Designing a minibinder against Cmr5

The target is the CRISPR type III-B/RAMP module-associated protein Cmr5 from Thermoanaerobacteraceae.

Target sequence: MSDRESIKTTANDRAKFAYECVKKVCENQDEEFRKNYKSYSKKLMAMIKINGFGATLAFMKGSFQKKGGKAYKELYNNIDTWLKLRSCPVSSFYNNAEGRDMVEKVLSLESDSYRVITKEVMEFINWIRRFAEGMIMDD

Starting binder sequence: SEEERREEVLDKFFDLVASLPEAITMSKRNGFDELLKKVEKADDEAMAVPLLTAPTDEIEKVVEKYKAEFEKLDKEFEELAAQ

Nothing here is measured: structures and binding effects alike are computational predictions.

Q: Round 1 puts larger hydrophobic side chains into binder helix 1 and a loop with A18L+L51F. The starting design has no reliable pose, so its contacts are unknown. Could you say whether the change is favourable?

A: It is predicted to be unfavourable. The variant cannot be placed reliably either, so contacts offer no explanation. The starting design remains the reference, the best design so far, on which each round builds.

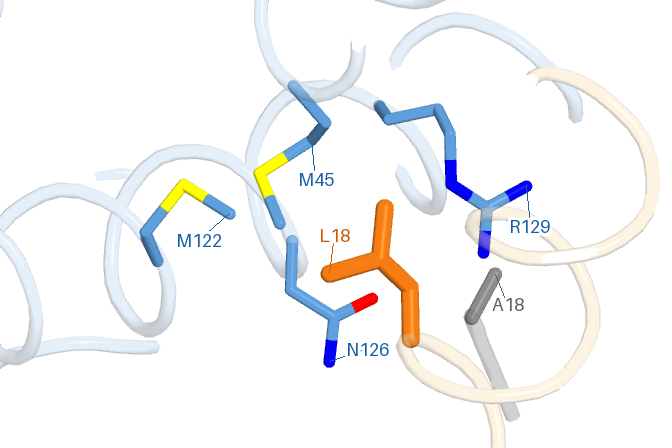
A18L with the old binder laid onto the new pose, showing the old side chain in gray, the new in orange, and target M45, M122, N126 and R129 in blue. Only one of the repeated predictions is pictured each time, with dashes for its possible hydrogen bonds; the discussion ignores those that don't recur across predictions.

Q: Round 2 makes helix 1 more polar with A18T+L20D, again at positions without known contacts. Does this improve binding?

A: No, predicted binding is worse. The pose stays uncertain, leaving the cause open, and both mutations are dropped.

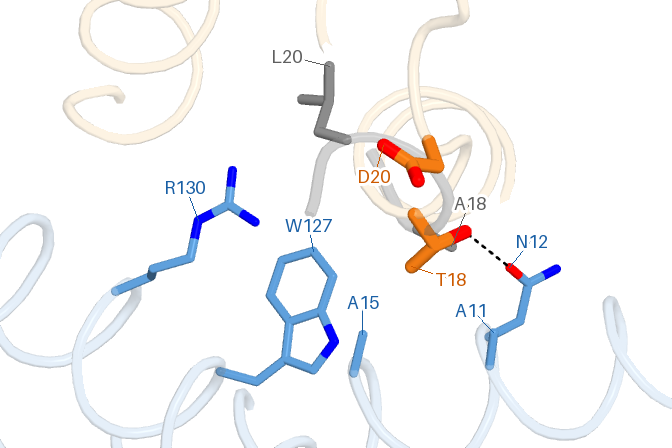
A18T+L20D with target A11, N12, A15, W127 and R130.

Q: Round 3 tries P21H+D33S, in helices 1 and 2, where neither old residue has an established partner. Is binding stronger or weaker?

A: Much stronger, by prediction, and this becomes the reference. A credible pose appears, with binder H21 hydrogen-bonding to target E123 and resting against target W127, while binder S33 makes no lasting contact. Histidine offers both a hydrogen-bond donor and a flat ring, and removing proline may steady the helix, although the two mutations are not tested separately.

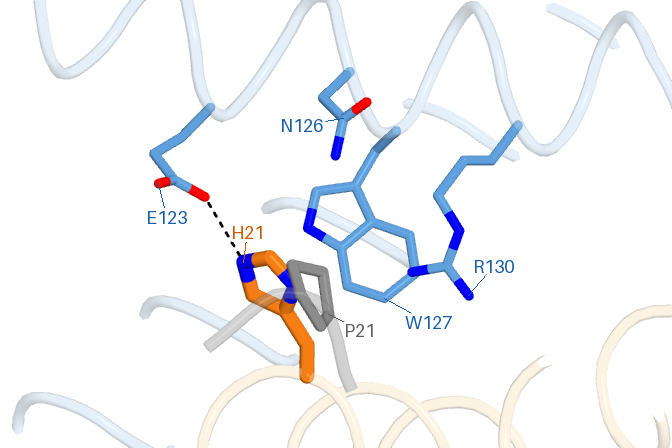
P21H with target E123, N126, W127 and R130.

Q: Round 4 is L51F+D74E. Binder L51 lies against target Y19 and F131, and binder D74, in helix 3, grazes target R4. Is it true that the variant binds more poorly than the reference?

A: Yes, far more poorly in the prediction, and the pose becomes uncertain. A rigid phenylalanine ring may not fit where leucine does, but the longer acid at position 74 could also contribute.

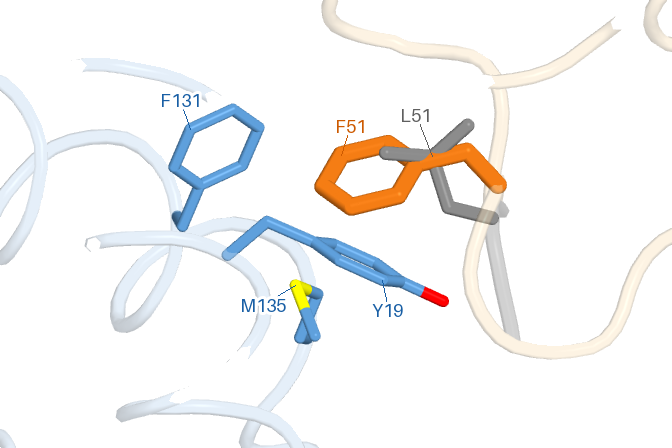
L51F, with the variant laid onto the earlier design's pose, beside target Y19, F131 and M135.

Q: In round 5, F14K replaces a helix 1 ring that nestles against target K16, Y19 and F131. How would you rate it?

A: Very harmful, according to the prediction. No dependable pose remains. Lysine probably gives up packing against the target's aromatic rings while bringing a positive charge close to target K16.

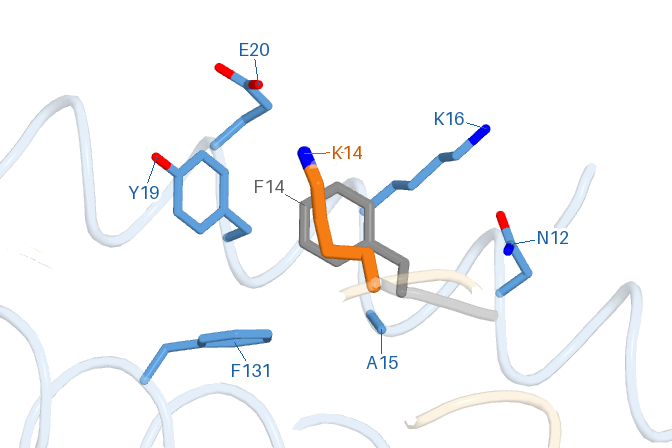
F14K with target N12, A15, K16, Y19, E20 and F131.

Q: Round 6 brings E8R+T25I, at two helix 1 positions that make no persistent contact with the target. Does the pair improve or worsen binding?

A: It greatly improves predicted binding, and both mutations join the reference. Binder I25 now meets target I7, while binder R8 finds no regular partner. Binder D15 trades its hydrogen bond to target N12 for a salt bridge with target K8, which also gains packing from binder A18 and a hydrogen bond from binder S19. The hydrophobic pairing of isoleucines plausibly helps, but the credit belongs to the two mutations together.

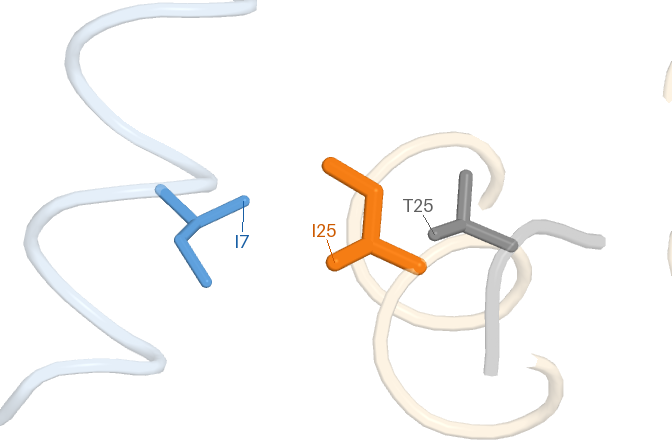
T25I with target I7.

Q: Round 7 tests R29H+P50V. Binder R29, in helix 1, forms a salt bridge with target D3, while loop residue P50 has no stable contact. Would you call this favourable?

A: No, it is computed to be strongly unfavourable, and the binder can no longer be placed with confidence. Histidine, shorter and mostly uncharged, is probably a poor partner for the aspartate. Losing proline might also loosen the loop beside binder L51.

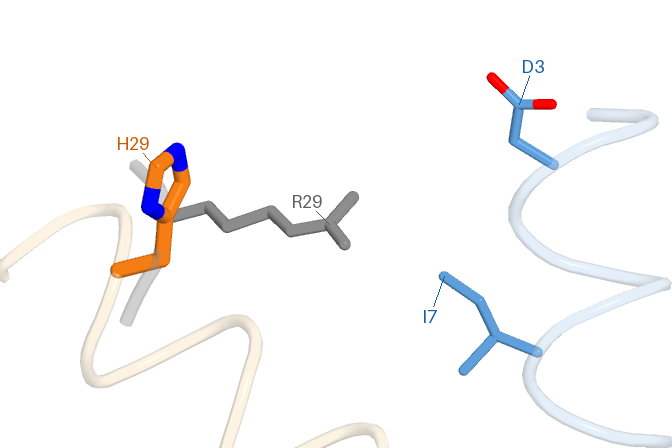
R29H with target D3 and I7.

Q: Round 8 is D11Y+L51V. Binder D11, in helix 1, makes a salt bridge with target K16, and binder L51 leans on target Y19 and F131. Does binding improve?

A: No, modelled binding is far worse. Binder Y11 still touches target K16 but cannot pair with its charge, and the shorter V51 loses steady contact with the target. Either loss could explain the result.

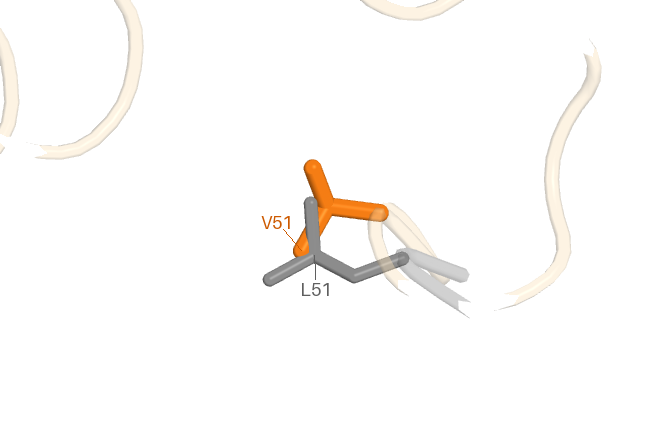
L51V with the old binder laid onto the new pose and no target residue near enough to draw.

Q: Round 9 makes the single mutation L20F, at a helix 1 position with no sustained target contact. Which word fits the binding, stronger or weaker?

A: Stronger, in the prediction, so F20 enters the reference. It does not engage the target steadily either, and contacts do not explain the gain. Better packing within the binder is one possibility.

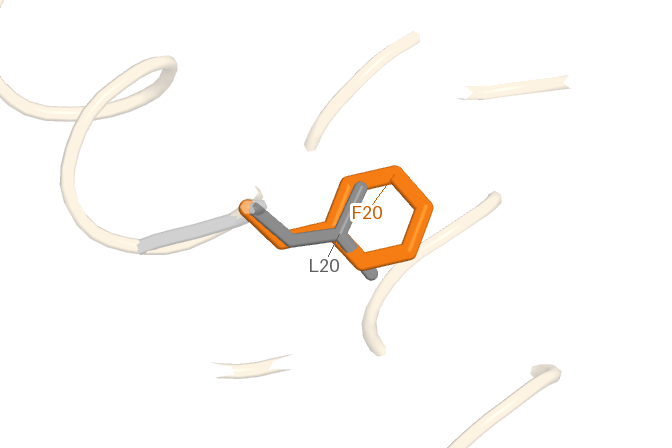
L20F, with no target residue close enough to show.

Q: Round 10 tries F14Y, adding a hydroxyl to the binder ring that sits against target K16, Y19 and F131. A colleague expects poorer binding. Do you agree?

A: The prediction sides with the colleague, by a wide margin. Binder Y14 keeps target K16 and Y19 but loses F131, and binder L52 parts from target M135. Taken with F14K, this suggests that the patch wants a nonpolar ring and tolerates even one added hydroxyl poorly.

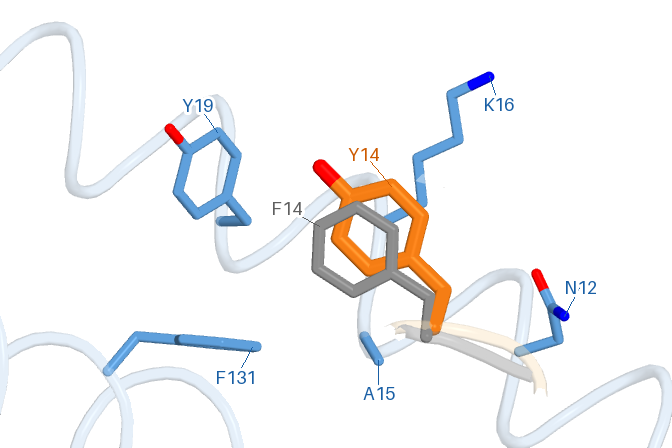
F14Y with target N12, A15, K16, Y19 and F131.

Q: Round 11 is H21E. Binder H21 contacts target A11 and W127 and hydrogen-bonds to target E123. What is your rating?

A: Most likely very harmful, as computed. Binder E21 retains the packing, but the hydrogen bond gives way to a negative charge beside target E123. Repulsion between the two acids is the likely cost.

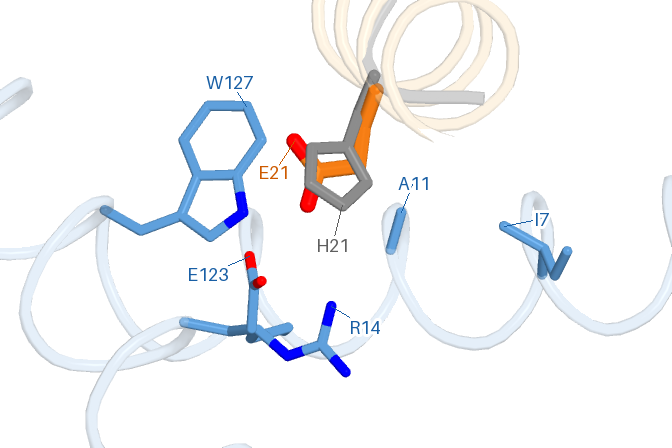
H21E with target I7, A11, R14, E123 and W127.

Q: In round 12, S19W replaces the small helix 1 residue that hydrogen-bonds to target K8. Can you tell whether binding improves or worsens?

A: It is predicted to worsen sharply. Binder W19 finds no lasting partner, binder A18 and E22 lose their packing against target K8, and binder H21 leaves target A11. Binder D15 regains its hydrogen bond to target N12. Swapping the hydroxyl for a bulky ring seems to disturb how this stretch of helix sits.

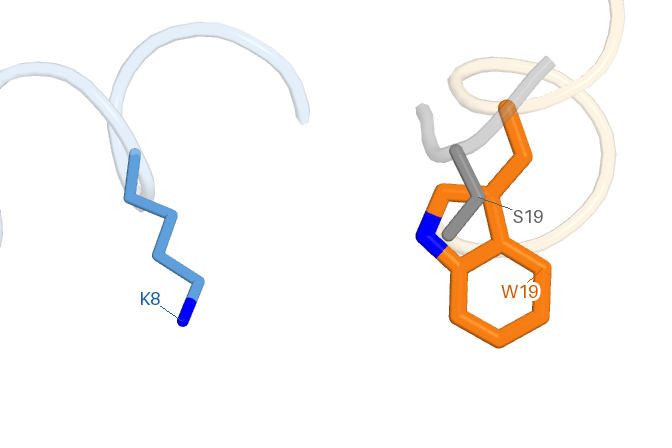
S19W with target K8.

Q: Round 13 tries F13N in helix 1, where the phenylalanine only brushes target F131. Might this be a favourable change?

A: No, the prediction is heavily unfavourable, with no trustworthy pose. So slight a contact hardly explains that. The ring may support the binder's own fold, a job that polar asparagine, a poor helix former, would do badly.

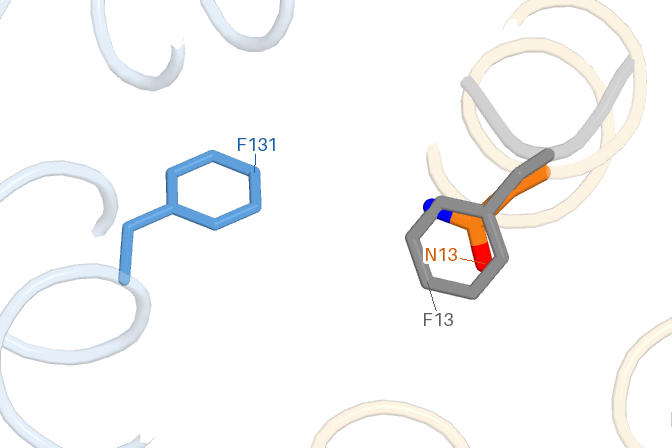
F13N with target F131.

Q: Round 14 trims two side chains with S19A+E78D. Binder S19 hydrogen-bonds to target K8, and binder E78, in helix 3, forms a salt bridge with target R4. Does this improve binding?

A: No, computed binding is much worse. Neither new residue holds on to the target. Binder A18, H21 and E22 lose packing against target K8, A11 and R4 respectively, although binder D15 again bonds to target N12. Alanine lacks the hydroxyl and aspartate probably lacks the reach, so both may contribute.

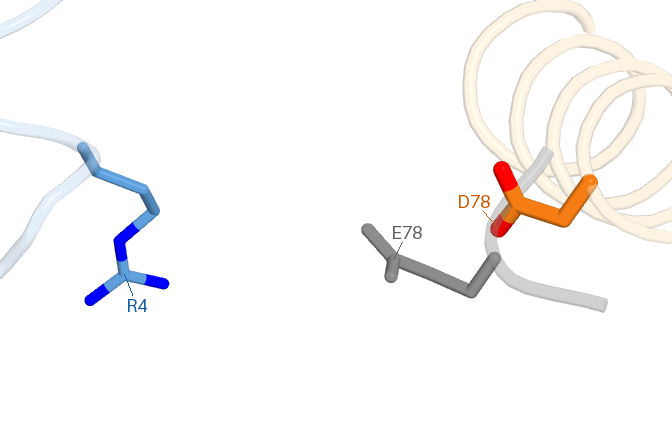
E78D with target R4.

Q: Round 15 enlarges two side chains with A18I+F77W. Binder A18 fits against target K8, A11 and N12, and binder F77, in helix 3, skims target R4. Stronger or weaker?

A: Far weaker, as modelled. Binder I18 reaches target A11, N12, A15 and W127, while W77 has no steady contact. Binder D15 and L52 pick up target N12 and K23 respectively, but target K8 loses its bonds to binder D15 and S19, and binder H21 loses target A11. Isoleucine may wedge the helices apart, though the tryptophan could share the blame.

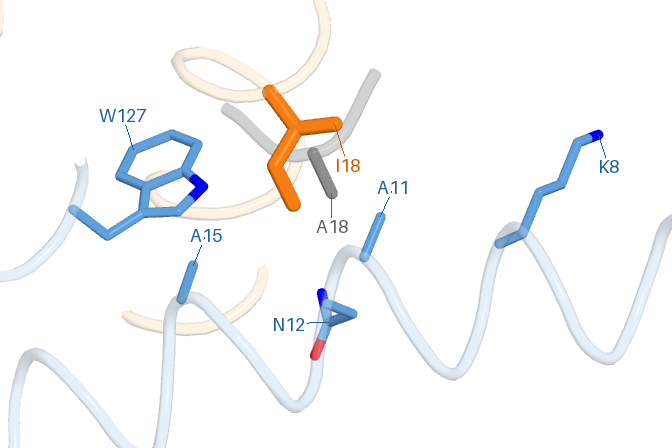
A18I with target K8, A11, N12, A15 and W127.

Q: Round 16 is S19Y+E22D, both in helix 1. Binder S19 hydrogen-bonds to target K8, while binder E22 lies along target R4, I7 and K8 and forms a salt bridge with that arginine. Would you expect poorer binding than the reference?

A: Predicted binding is indeed far poorer. The new tyrosine touches target K8 without the hydrogen bond, and binder D22 only just reaches target I7. Binder A18 loses target K8 and N12, and binder H21 loses target A11, while binder L52 gains target K23. The lost polar bonds probably outweigh the new packing.

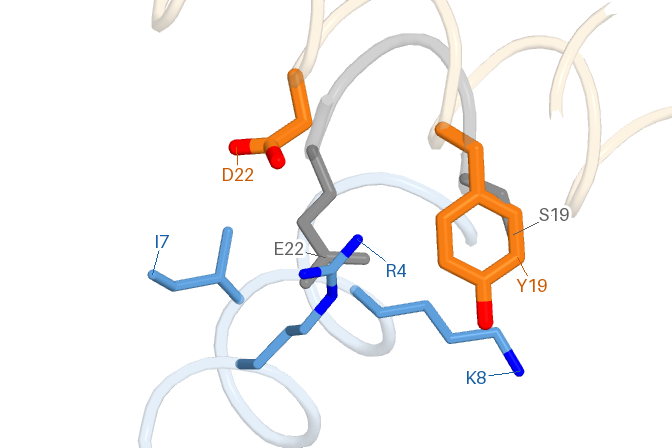
S19Y+E22D with target R4, I7 and K8.

Q: Round 17 tries A23L in helix 1, where alanine has no regular target partner. Does it improve or worsen binding?

A: It improves predicted binding and is kept. Binder L23 makes only glancing contact with target R4, and binder A18 loses its packing against target K8, so contacts explain little. Leucine may help the binder's helices settle together.

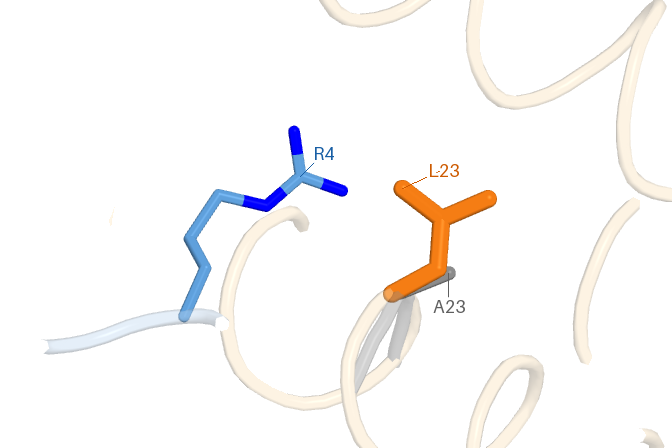
A23L with target R4.

The best design overall comes from round 17 and carries E8R+L20F+P21H+A23L+T25I+D33S. It has a confidently modelled interface and is predicted to bind far better than the start.

Final binder sequence: SEEERRERVLDKFFDLVASFHELIIMSKRNGFSELLKKVEKADDEAMAVPLLTAPTDEIEKVVEKYKAEFEKLDKEFEELAAQ

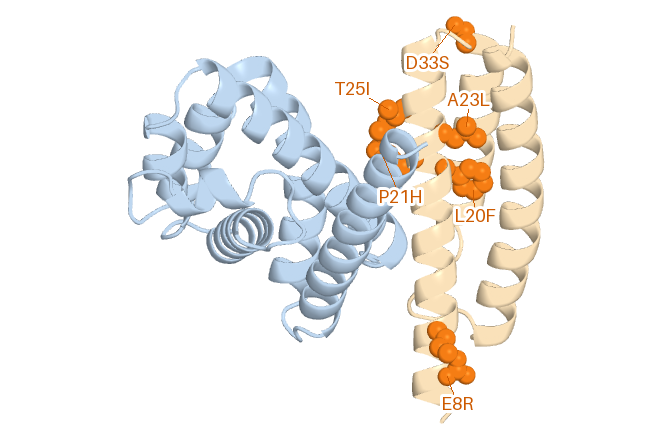
The whole final complex, with the target pale blue, the binder pale orange and side chains that differ from the start as orange spheres.

For this target, the predictions favour an interface carried mainly by binder helix 1. They favour a nonpolar ring at binder F14 against target Y19 and F131, a hydrogen-bonding ring at binder H21 beside target E123 and W127, and probably a hydrophobic residue at binder I25 against target I7. Binder V17, M47, L51 and L52 extend the hydrophobic cover over target Y19, C26, W127, F131 and M135. A small A18 and a hydrogen-bonding S19 appear to suit the binder's close approach to target K8, A11 and N12.

Around this core, the favoured design matches charges: binder D11 with target K16, D15 with target K8, D43 and D44 with target R130, E22, D74 and E78 with target R4, and R29 with target D3. Large hydrophobic residues at binder positions 13, 20 and 23 are also favoured, despite little direct contact.

The predictions argue against polar groups at binder positions 13 and 14, an acid at 21 and bulk at 19. On the less certain evidence of paired mutations, they also discourage enlarging binder A18, replacing L51, and shortening or neutralising the side chains that form salt bridges.